The target is NiaR, a putative transcription repressor from Thermotogae.

Target sequence: MVNKQTRLMKITKLLQNSSGTVSGSELARLTGVSRQMIVKDIEELREQGYRIQSGQKGYSLSSQKKCRMTLSVKHGNSDIVDELSTILSEGGAVIDVIIMHPVYGEIRGVLNLHDFDDLNRFIASLRSSEAVPLLALSKDGVHLHTIEADSEDDLEKIRATLEKKGYLAVRGVGS

Starting minibinder sequence: SEFEALYRRGEAALRAFLADPGSKARSGAVLRAHVELRKRFPDNPDGQALTQDMGFYLIILAQ

Predicted starting complex, target first:
């Protein structure tokens, strides 16, 4: 009788109310489903954006709401690695790249770079596909990134580091 | 000396990558060396030059 959305909400509340981890067996007992169903439910919650860590002791939920910022940047192709790795090193994720094409308007490419393995795969794909990086279609190398981090302070630290490296667009609007 | 050890490892990683650019393990090693050099020795001009080369070859390898 319990529908899936009600069960997912219950799991979320159980994890939010815990001061630590909750075992898969405990979640199964409290929700009345199999342990295997809990595994599937956790995967679905992760797809919905919940940050759930798994370990030998069970599952835990980060209560932090992710923060996002859009940055206007300018650089050439040879600076792509340093720009993206700097953001990742400072705890940021690079969600997308956006260019303003003079004919087609806004063009968005999904990146979803969360770690250096993601970055390495993205770079390898550019090399192997002979694809032109999206920023090559932009005027003057200007493009935008949506960046995600755990806090506004982390986002501001990323912005400041990119500014010090000279990667922010000179006339870009900060916010 | 710590810089010199990291720099030489970075040079070796780049050389190995250039010999087999299809290797994800080798490009990963170059990327890790790039990140470590820029994080630990951001103001060293030799490190800046090597990491510029790494960034260039990781993205724009010869056709």
């Amino acid at each position: 009788m319990v529908n899936k959305q009600t069960r997912l909400m219950k799991i979320t509340k159980l994890l939010q109310n815990s001061s630590g981890t909750v075992s898969g067996s405990e979640l199964a007992r409290l929700t009345g489903v199999s342990r295997q169903m809990i595994v599937k439910d956790i995967e679905e919650l992760r797809e919905q954006g919940y940050r759930i860590q798994s370990g030998q002791k069970g599952y835990s939920l980060s209560s932090q709401k992710k923060c996002r910022m859009t940055l206007s940047v300018k650089h050439g192709n040879s600076d792509i690695v340093d720009e993206l790795s700097t953001i990742l090193s400072e705890g940021g994720a690079v969600i997308d790249v956006i260019i303003m094409h003079p004919v087609y308007g806004e063009i968005r490419g999904v990146l979803n770079l969360h770690d250096f393995d993601d970055l390495n795969r993205f770079i390898a794909s550019l090399r192997s596909s002979e694809a032109v990086p999206l920023l090559a279609l932009s005027k003057d190398g200007v493009h935008l990134h949506t960046i995600e981090a755990d806090s506004e302070d982390d986002l501001e630290k990323i912005r400041a580091t990119l500014e010090k490296k000279g990667y922010l667009a000179v006339r870009g609007v900060g916010s | 000396s710590e810089f010199e050890a990291l720099y030489r490892r970075g040079e070796a990683a780049l050389r190995a990558f250039l010999a087999d650019p299809g290797s994800k393990a080798r490009s990963g090693a170059v990327l890790r060396a790039h990140v470590e050099l820029r994080k630990r020795f951001p103001d060293n001009p030799d490190g800046q030059a090597l990491t510029q080369d790494m960034g260039f070859y990781l993205i724009i390898l010869a056709q």

All structures and binding outcomes described here are computed predictions, not measurements.

## Round 1: V35L

The V35L change is predicted to hurt binding badly. V35, on the binder's second helix, rests against the target's F116, and with leucine there the binder can no longer be placed on the target with confidence. Both side chains are hydrophobic, so the likely problem is shape: the longer leucine may not fit. The starting design remains the current lead.

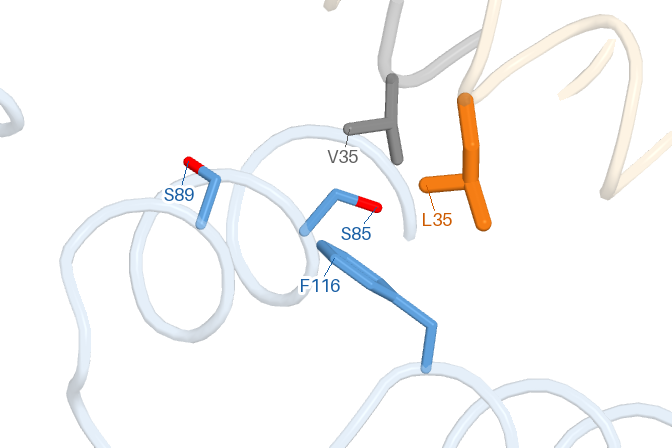
V35L beside target residues S85, S89 and F116, with the old side chain in gray, the new one in orange and the target's residues in blue. The close-ups each come from a single predicted structure, whose polar contacts are dashed; the text counts only contacts that most of the models share.

## Round 2: Q52K

With Q52K, the binder is expected to bind the target more avidly. Glutamine at this third-helix position only grazes the target's S78 and D79, whereas lysine forms a salt bridge with D79. Pairing opposite charges plausibly explains the gain, and the mutation is carried forward.

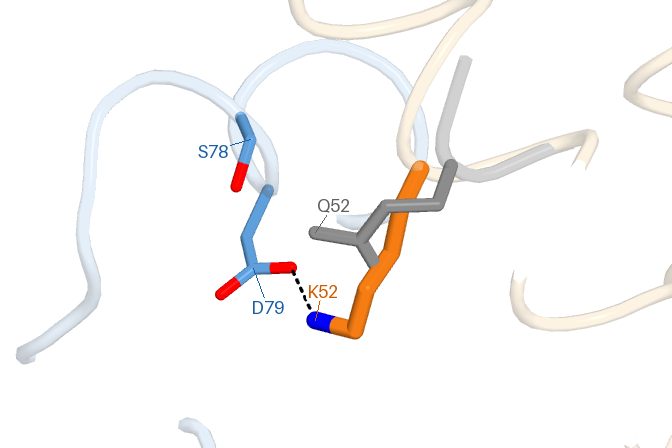
Q52K with target residues S78 and D79.

## Round 3: S27Q

Bearing S27Q, the binder has about the same predicted affinity as the current lead. S27, on the second helix, hydrogen-bonds to the target's N120. Glutamine does too, and also reaches the N120 backbone, I123 and A124, while binder Y57 gains a backbone hydrogen bond to target R127. However, binder K24 and G28 lose their backbone hydrogen bonds to N120, and K24 leaves A124. The gains and losses appear to cancel, and serine stays.

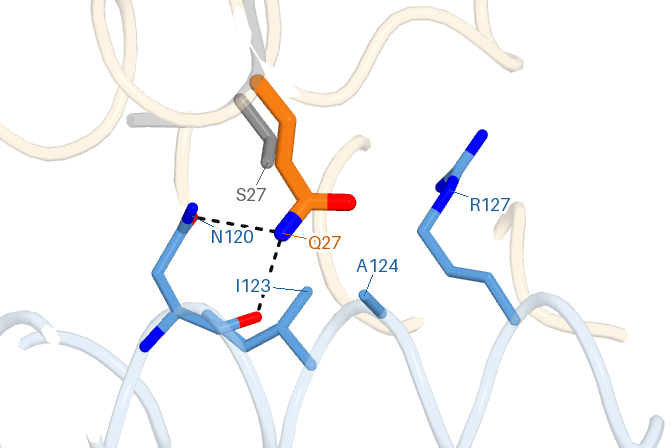
S27Q with target residues N120, I123, A124 and R127.

## Round 4: R38Q

Relative to the current lead, R38Q makes the modelled interaction weaker. R38, on the second helix, lies against the target's D82 and forms a salt bridge with it. The glutamine variant yields no reliable bound arrangement to inspect, but removing a positive charge beside an aspartate is a likely cause. Arginine is retained.

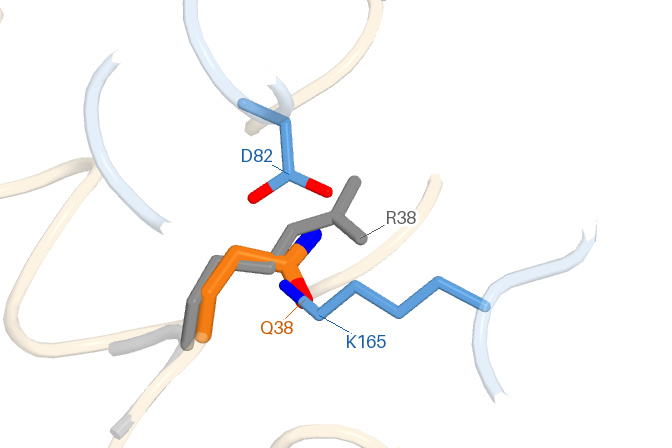
R38Q with target residues D82 and K165.

## Round 5: K24L

K24L, on the binder's second helix, greatly strengthens predicted binding. The backbone hydrogen bond to the target's N120 survives, while the side chain trades contact with target A124 for R121. Leucine may suit this spot because it can lie along the nonpolar part of an arginine without bringing a positive charge of its own. This variant becomes the current lead.

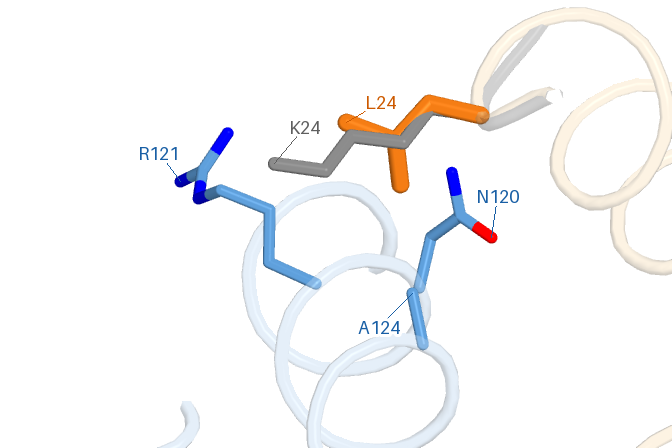
K24L with target residues N120, R121 and A124.

## Round 6: S27E

In the S27E variant, computed binding is far weaker than in the current lead. Glutamate gives up serine's hydrogen bond to the target's N120, yet it touches N120, I123 and A124, hydrogen-bonds to the A124 backbone and forms a salt bridge with R127. Binder L24 also settles against N120.

More contacts need not make a better design. Since the similarly sized glutamine is tolerated in round 3, the cost may come from partly burying a charge or from losing the N120 hydrogen bond. The mutation is dropped.

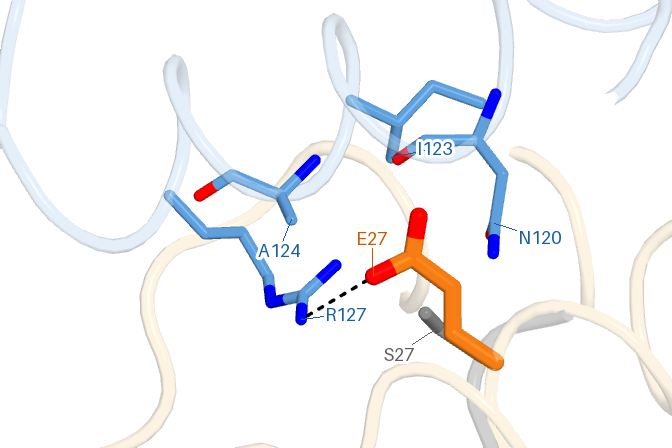
S27E with target residues N120, I123, A124 and R127.

## Round 7: Q63T

The Q63T change is roughly neutral for predicted binding. This is the binder's last residue, and neither glutamine nor threonine makes lasting contact with the target, which probably explains the indifference. Q63 stays.

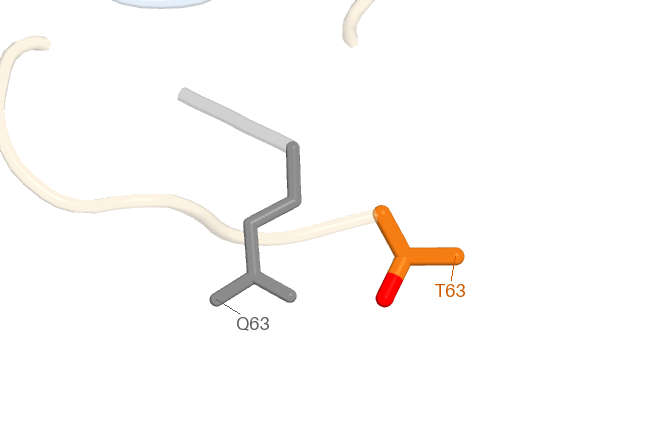
Q63T, with the old binder laid onto the new pose and no target residue near enough to draw.

## Round 8: R38K

With R38K, the binder is expected to bind much as before. Lysine only brushes the target's D82 and lacks arginine's salt bridge, but the close approach to the like-charged target K165 also disappears. Read alongside R38Q, this suggests that positive charge here matters more than one particular bridge. The current lead keeps R38.

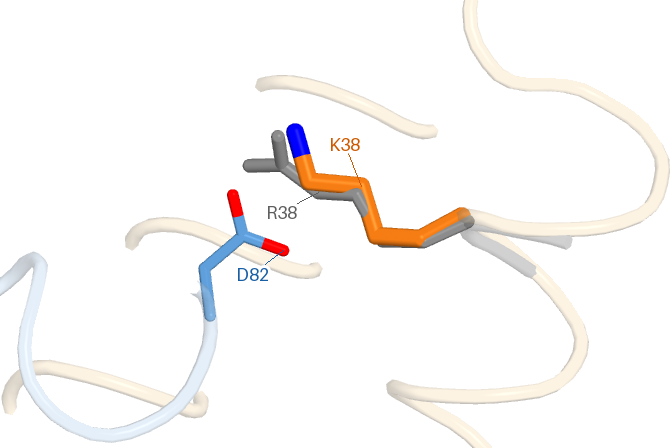
R38K with target residue D82.

## Round 9: G55W+A62W

Bearing G55W+A62W, the binder is predicted to bind less strongly. G55, on the third helix, hardly reaches the target's N77, S78 and V81. Tryptophan presses against these and I80, and hydrogen-bonds to the N77 backbone. Position 62, in the binder's terminal loop, has no stable contact before or after.

Elsewhere, binder L31 gains contact with target V81, and binder V35 with target S85, while binder H34 leaves target D82. The salt bridge to target D79 passes from K52 to R38, which moves away from target K165. The added bulk may shift the interface unfavorably, but neither mutation is tested alone. Both are dropped.

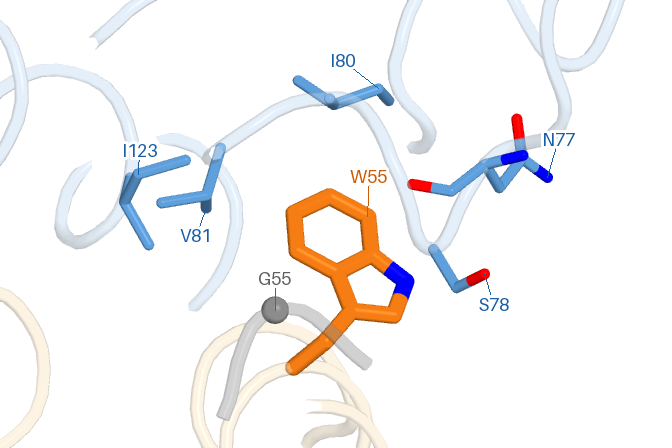
G55W with target residues N77, S78, I80, V81 and I123.

## Round 10: I59V

Relative to the current lead, I59V makes the modelled interaction neither clearly stronger nor weaker. I59, on the third helix, sits against the target's hydrophobic I80, V81 and I123. The smaller valine keeps only I80, while binder I60 picks up target N77, perhaps in compensation. I59 is kept.

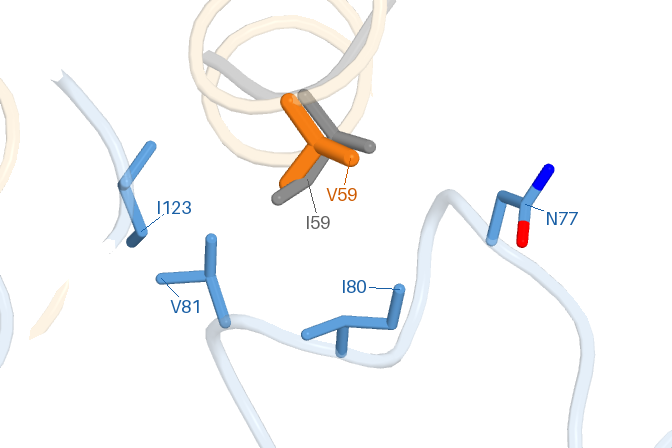
I59V with target residues N77, I80, V81 and I123.

## Round 11: L61F

L61F, in the binder's terminal loop, leaves predicted binding essentially as is. Leucine and phenylalanine both merely skim the target's R127, so the ring seems to find nothing new to hold. The current lead is unchanged.

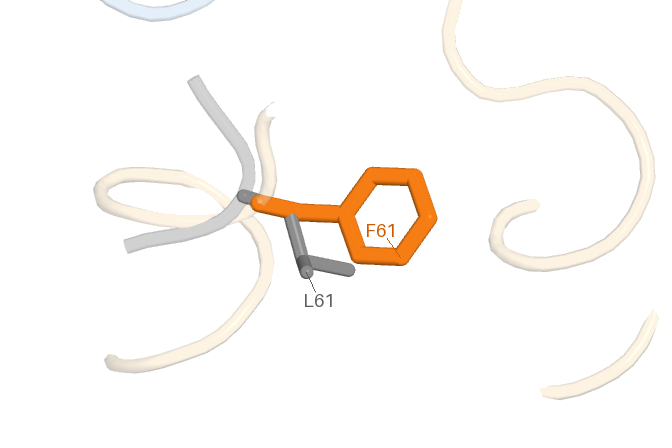
L61F, with no target residue near enough to draw.

## Round 12: F17S+V35S

In the F17S+V35S variant, computed binding is far weaker than in the current lead. F17, on the first helix, leans on the target's R127, and serine loses that contact. Binder L58 also loses its backbone hydrogen bond to R127. S35 still meets target F116, but offers the ring a small polar group in place of a hydrophobic one.

New contacts from binder L58 to target I123 and from binder I60 to target N77 apparently cannot compensate. Either mutation, or both, could be responsible, and neither is kept.

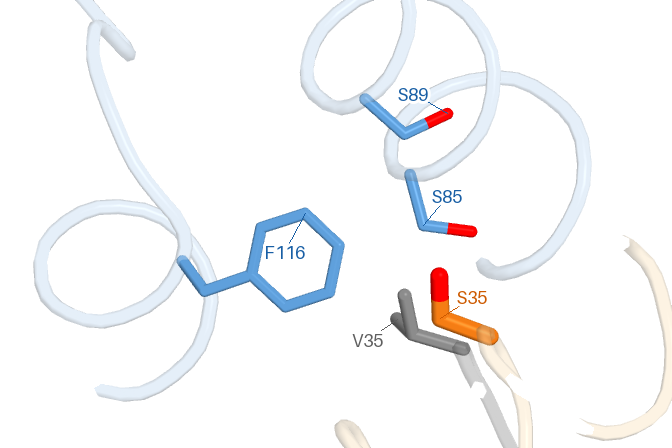
V35S with target residues S85, S89 and F116.

## Round 13: K52Q

The K52Q change is about neutral for predicted binding. It reverses round 2 and removes the salt bridge to the target's D79, leaving glutamine without a stable partner. The contacts do not explain why the earlier benefit is not matched by a loss now, though the binder has since acquired L24 and may depend less on this bridge. K52 stays.

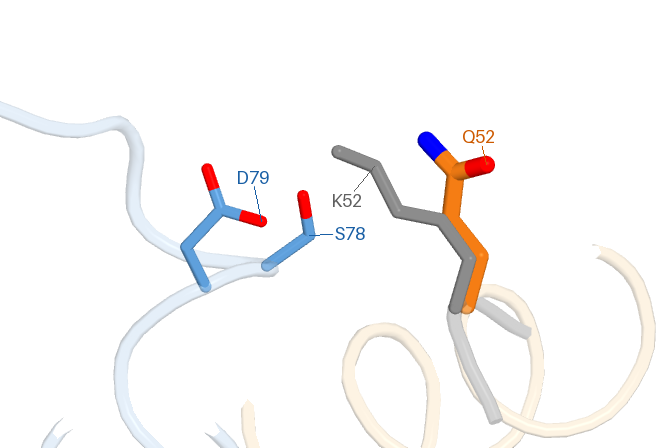
K52Q with target residues S78 and D79.

## Round 14: I60F

With I60F, the binder is expected to bind more avidly. In the current lead, I60 sits in the terminal loop with no persistent target contact. Phenylalanine reaches the target's N77, I80 and P133, so its larger ring probably covers surface that isoleucine leaves open. The mutation is carried forward.

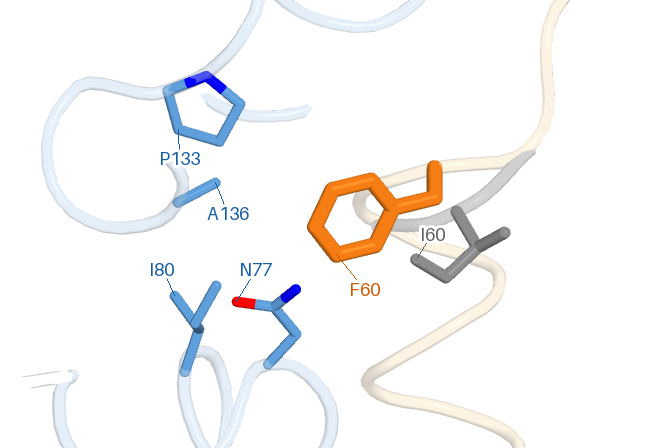
I60F with target residues N77, I80, P133 and A136.

## Round 15: F56I+L61P

Bearing F56I+L61P, the binder is predicted to bind more strongly. On the third helix, F56 only grazes the target's S78, whereas isoleucine nestles against N77 and S78. In the loop, proline turns a glancing contact with target R127 into a firm one. Binder I59 also shifts from target V81 and I123 to L126.

Closer fit and a loop stiffened by proline could both contribute, but the mutations cannot be credited separately. Both join the current lead.

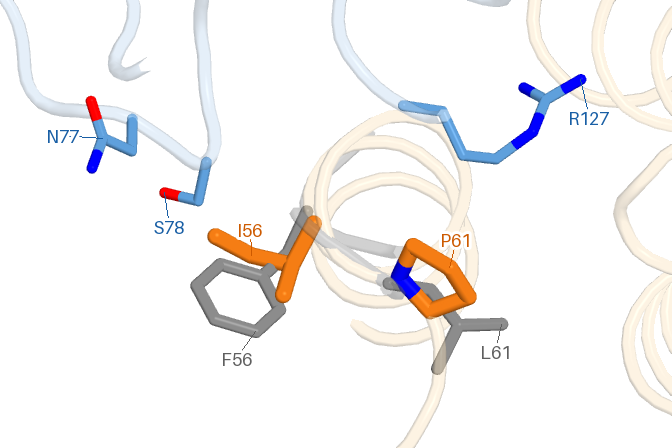
F56I+L61P with target residues N77, S78 and R127.

## Round 16: L31Q

Relative to the current lead, L31Q makes the modelled interaction far weaker. L31, on the second helix, fits against the target's F116, L119 and N120, and with glutamine the binder's placement becomes uncertain. A polar amide is probably costly to bury against this largely hydrophobic patch. L31 stays.

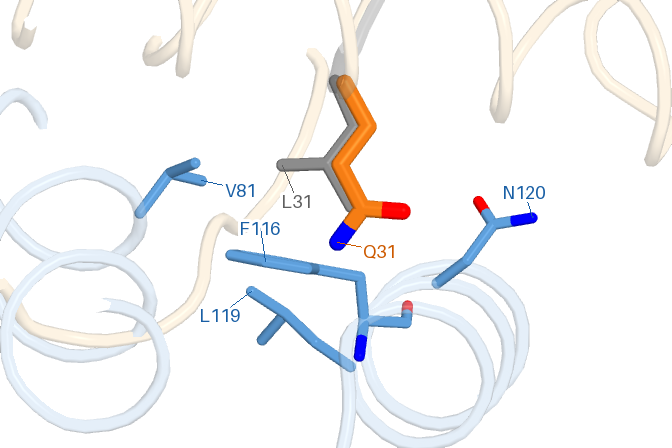
L31Q, with the variant laid onto the earlier design's pose beside target residues V81, F116, L119 and N120.

## The final design

The best predicted design is the lead from round 15, which carries K24L+Q52K+F56I+I60F+L61P. It ranks far above the start, and its interface is modelled with confidence.

Final sequence: SEFEALYRRGEAALRAFLADPGSLARSGAVLRAHVELRKRFPDNPDGQALTKDMGIYLIFPAQ

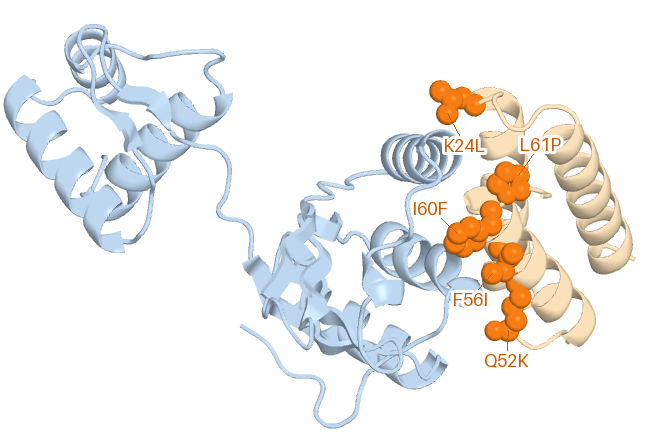
The final complex, with the target in pale blue, the binder in pale orange and side chains that differ from the start as orange spheres.

## What NiaR wants from a binder

On the binder's second helix, the predictions favor well-fitted hydrophobic side chains: leucine at 24 against target R121, leucine at 31 against F116 and L119, and valine at 35 against F116. They also favor a neutral hydrogen-bonding residue at 27 for target N120, and a positive charge at 38 near D82. Lysine at 52, opposite target D79, helps in one background but seems dispensable in another.

In the third helix and terminal loop, the predictions accept isoleucine or valine at 59 against target I80, and favor phenylalanine at 60 near N77 and P133, along with I56 and P61 as a pair. Target R127 is held by the binder's F17 and P61 and by backbone hydrogen bonds from P21 and L58, an arrangement that looks worth preserving.

The predictions argue against glutamine at 31 or 38, leucine at 35, glutamate at 27, paired serines at 17 and 35, and paired tryptophans at 55 and 62, even where such mutations add contacts.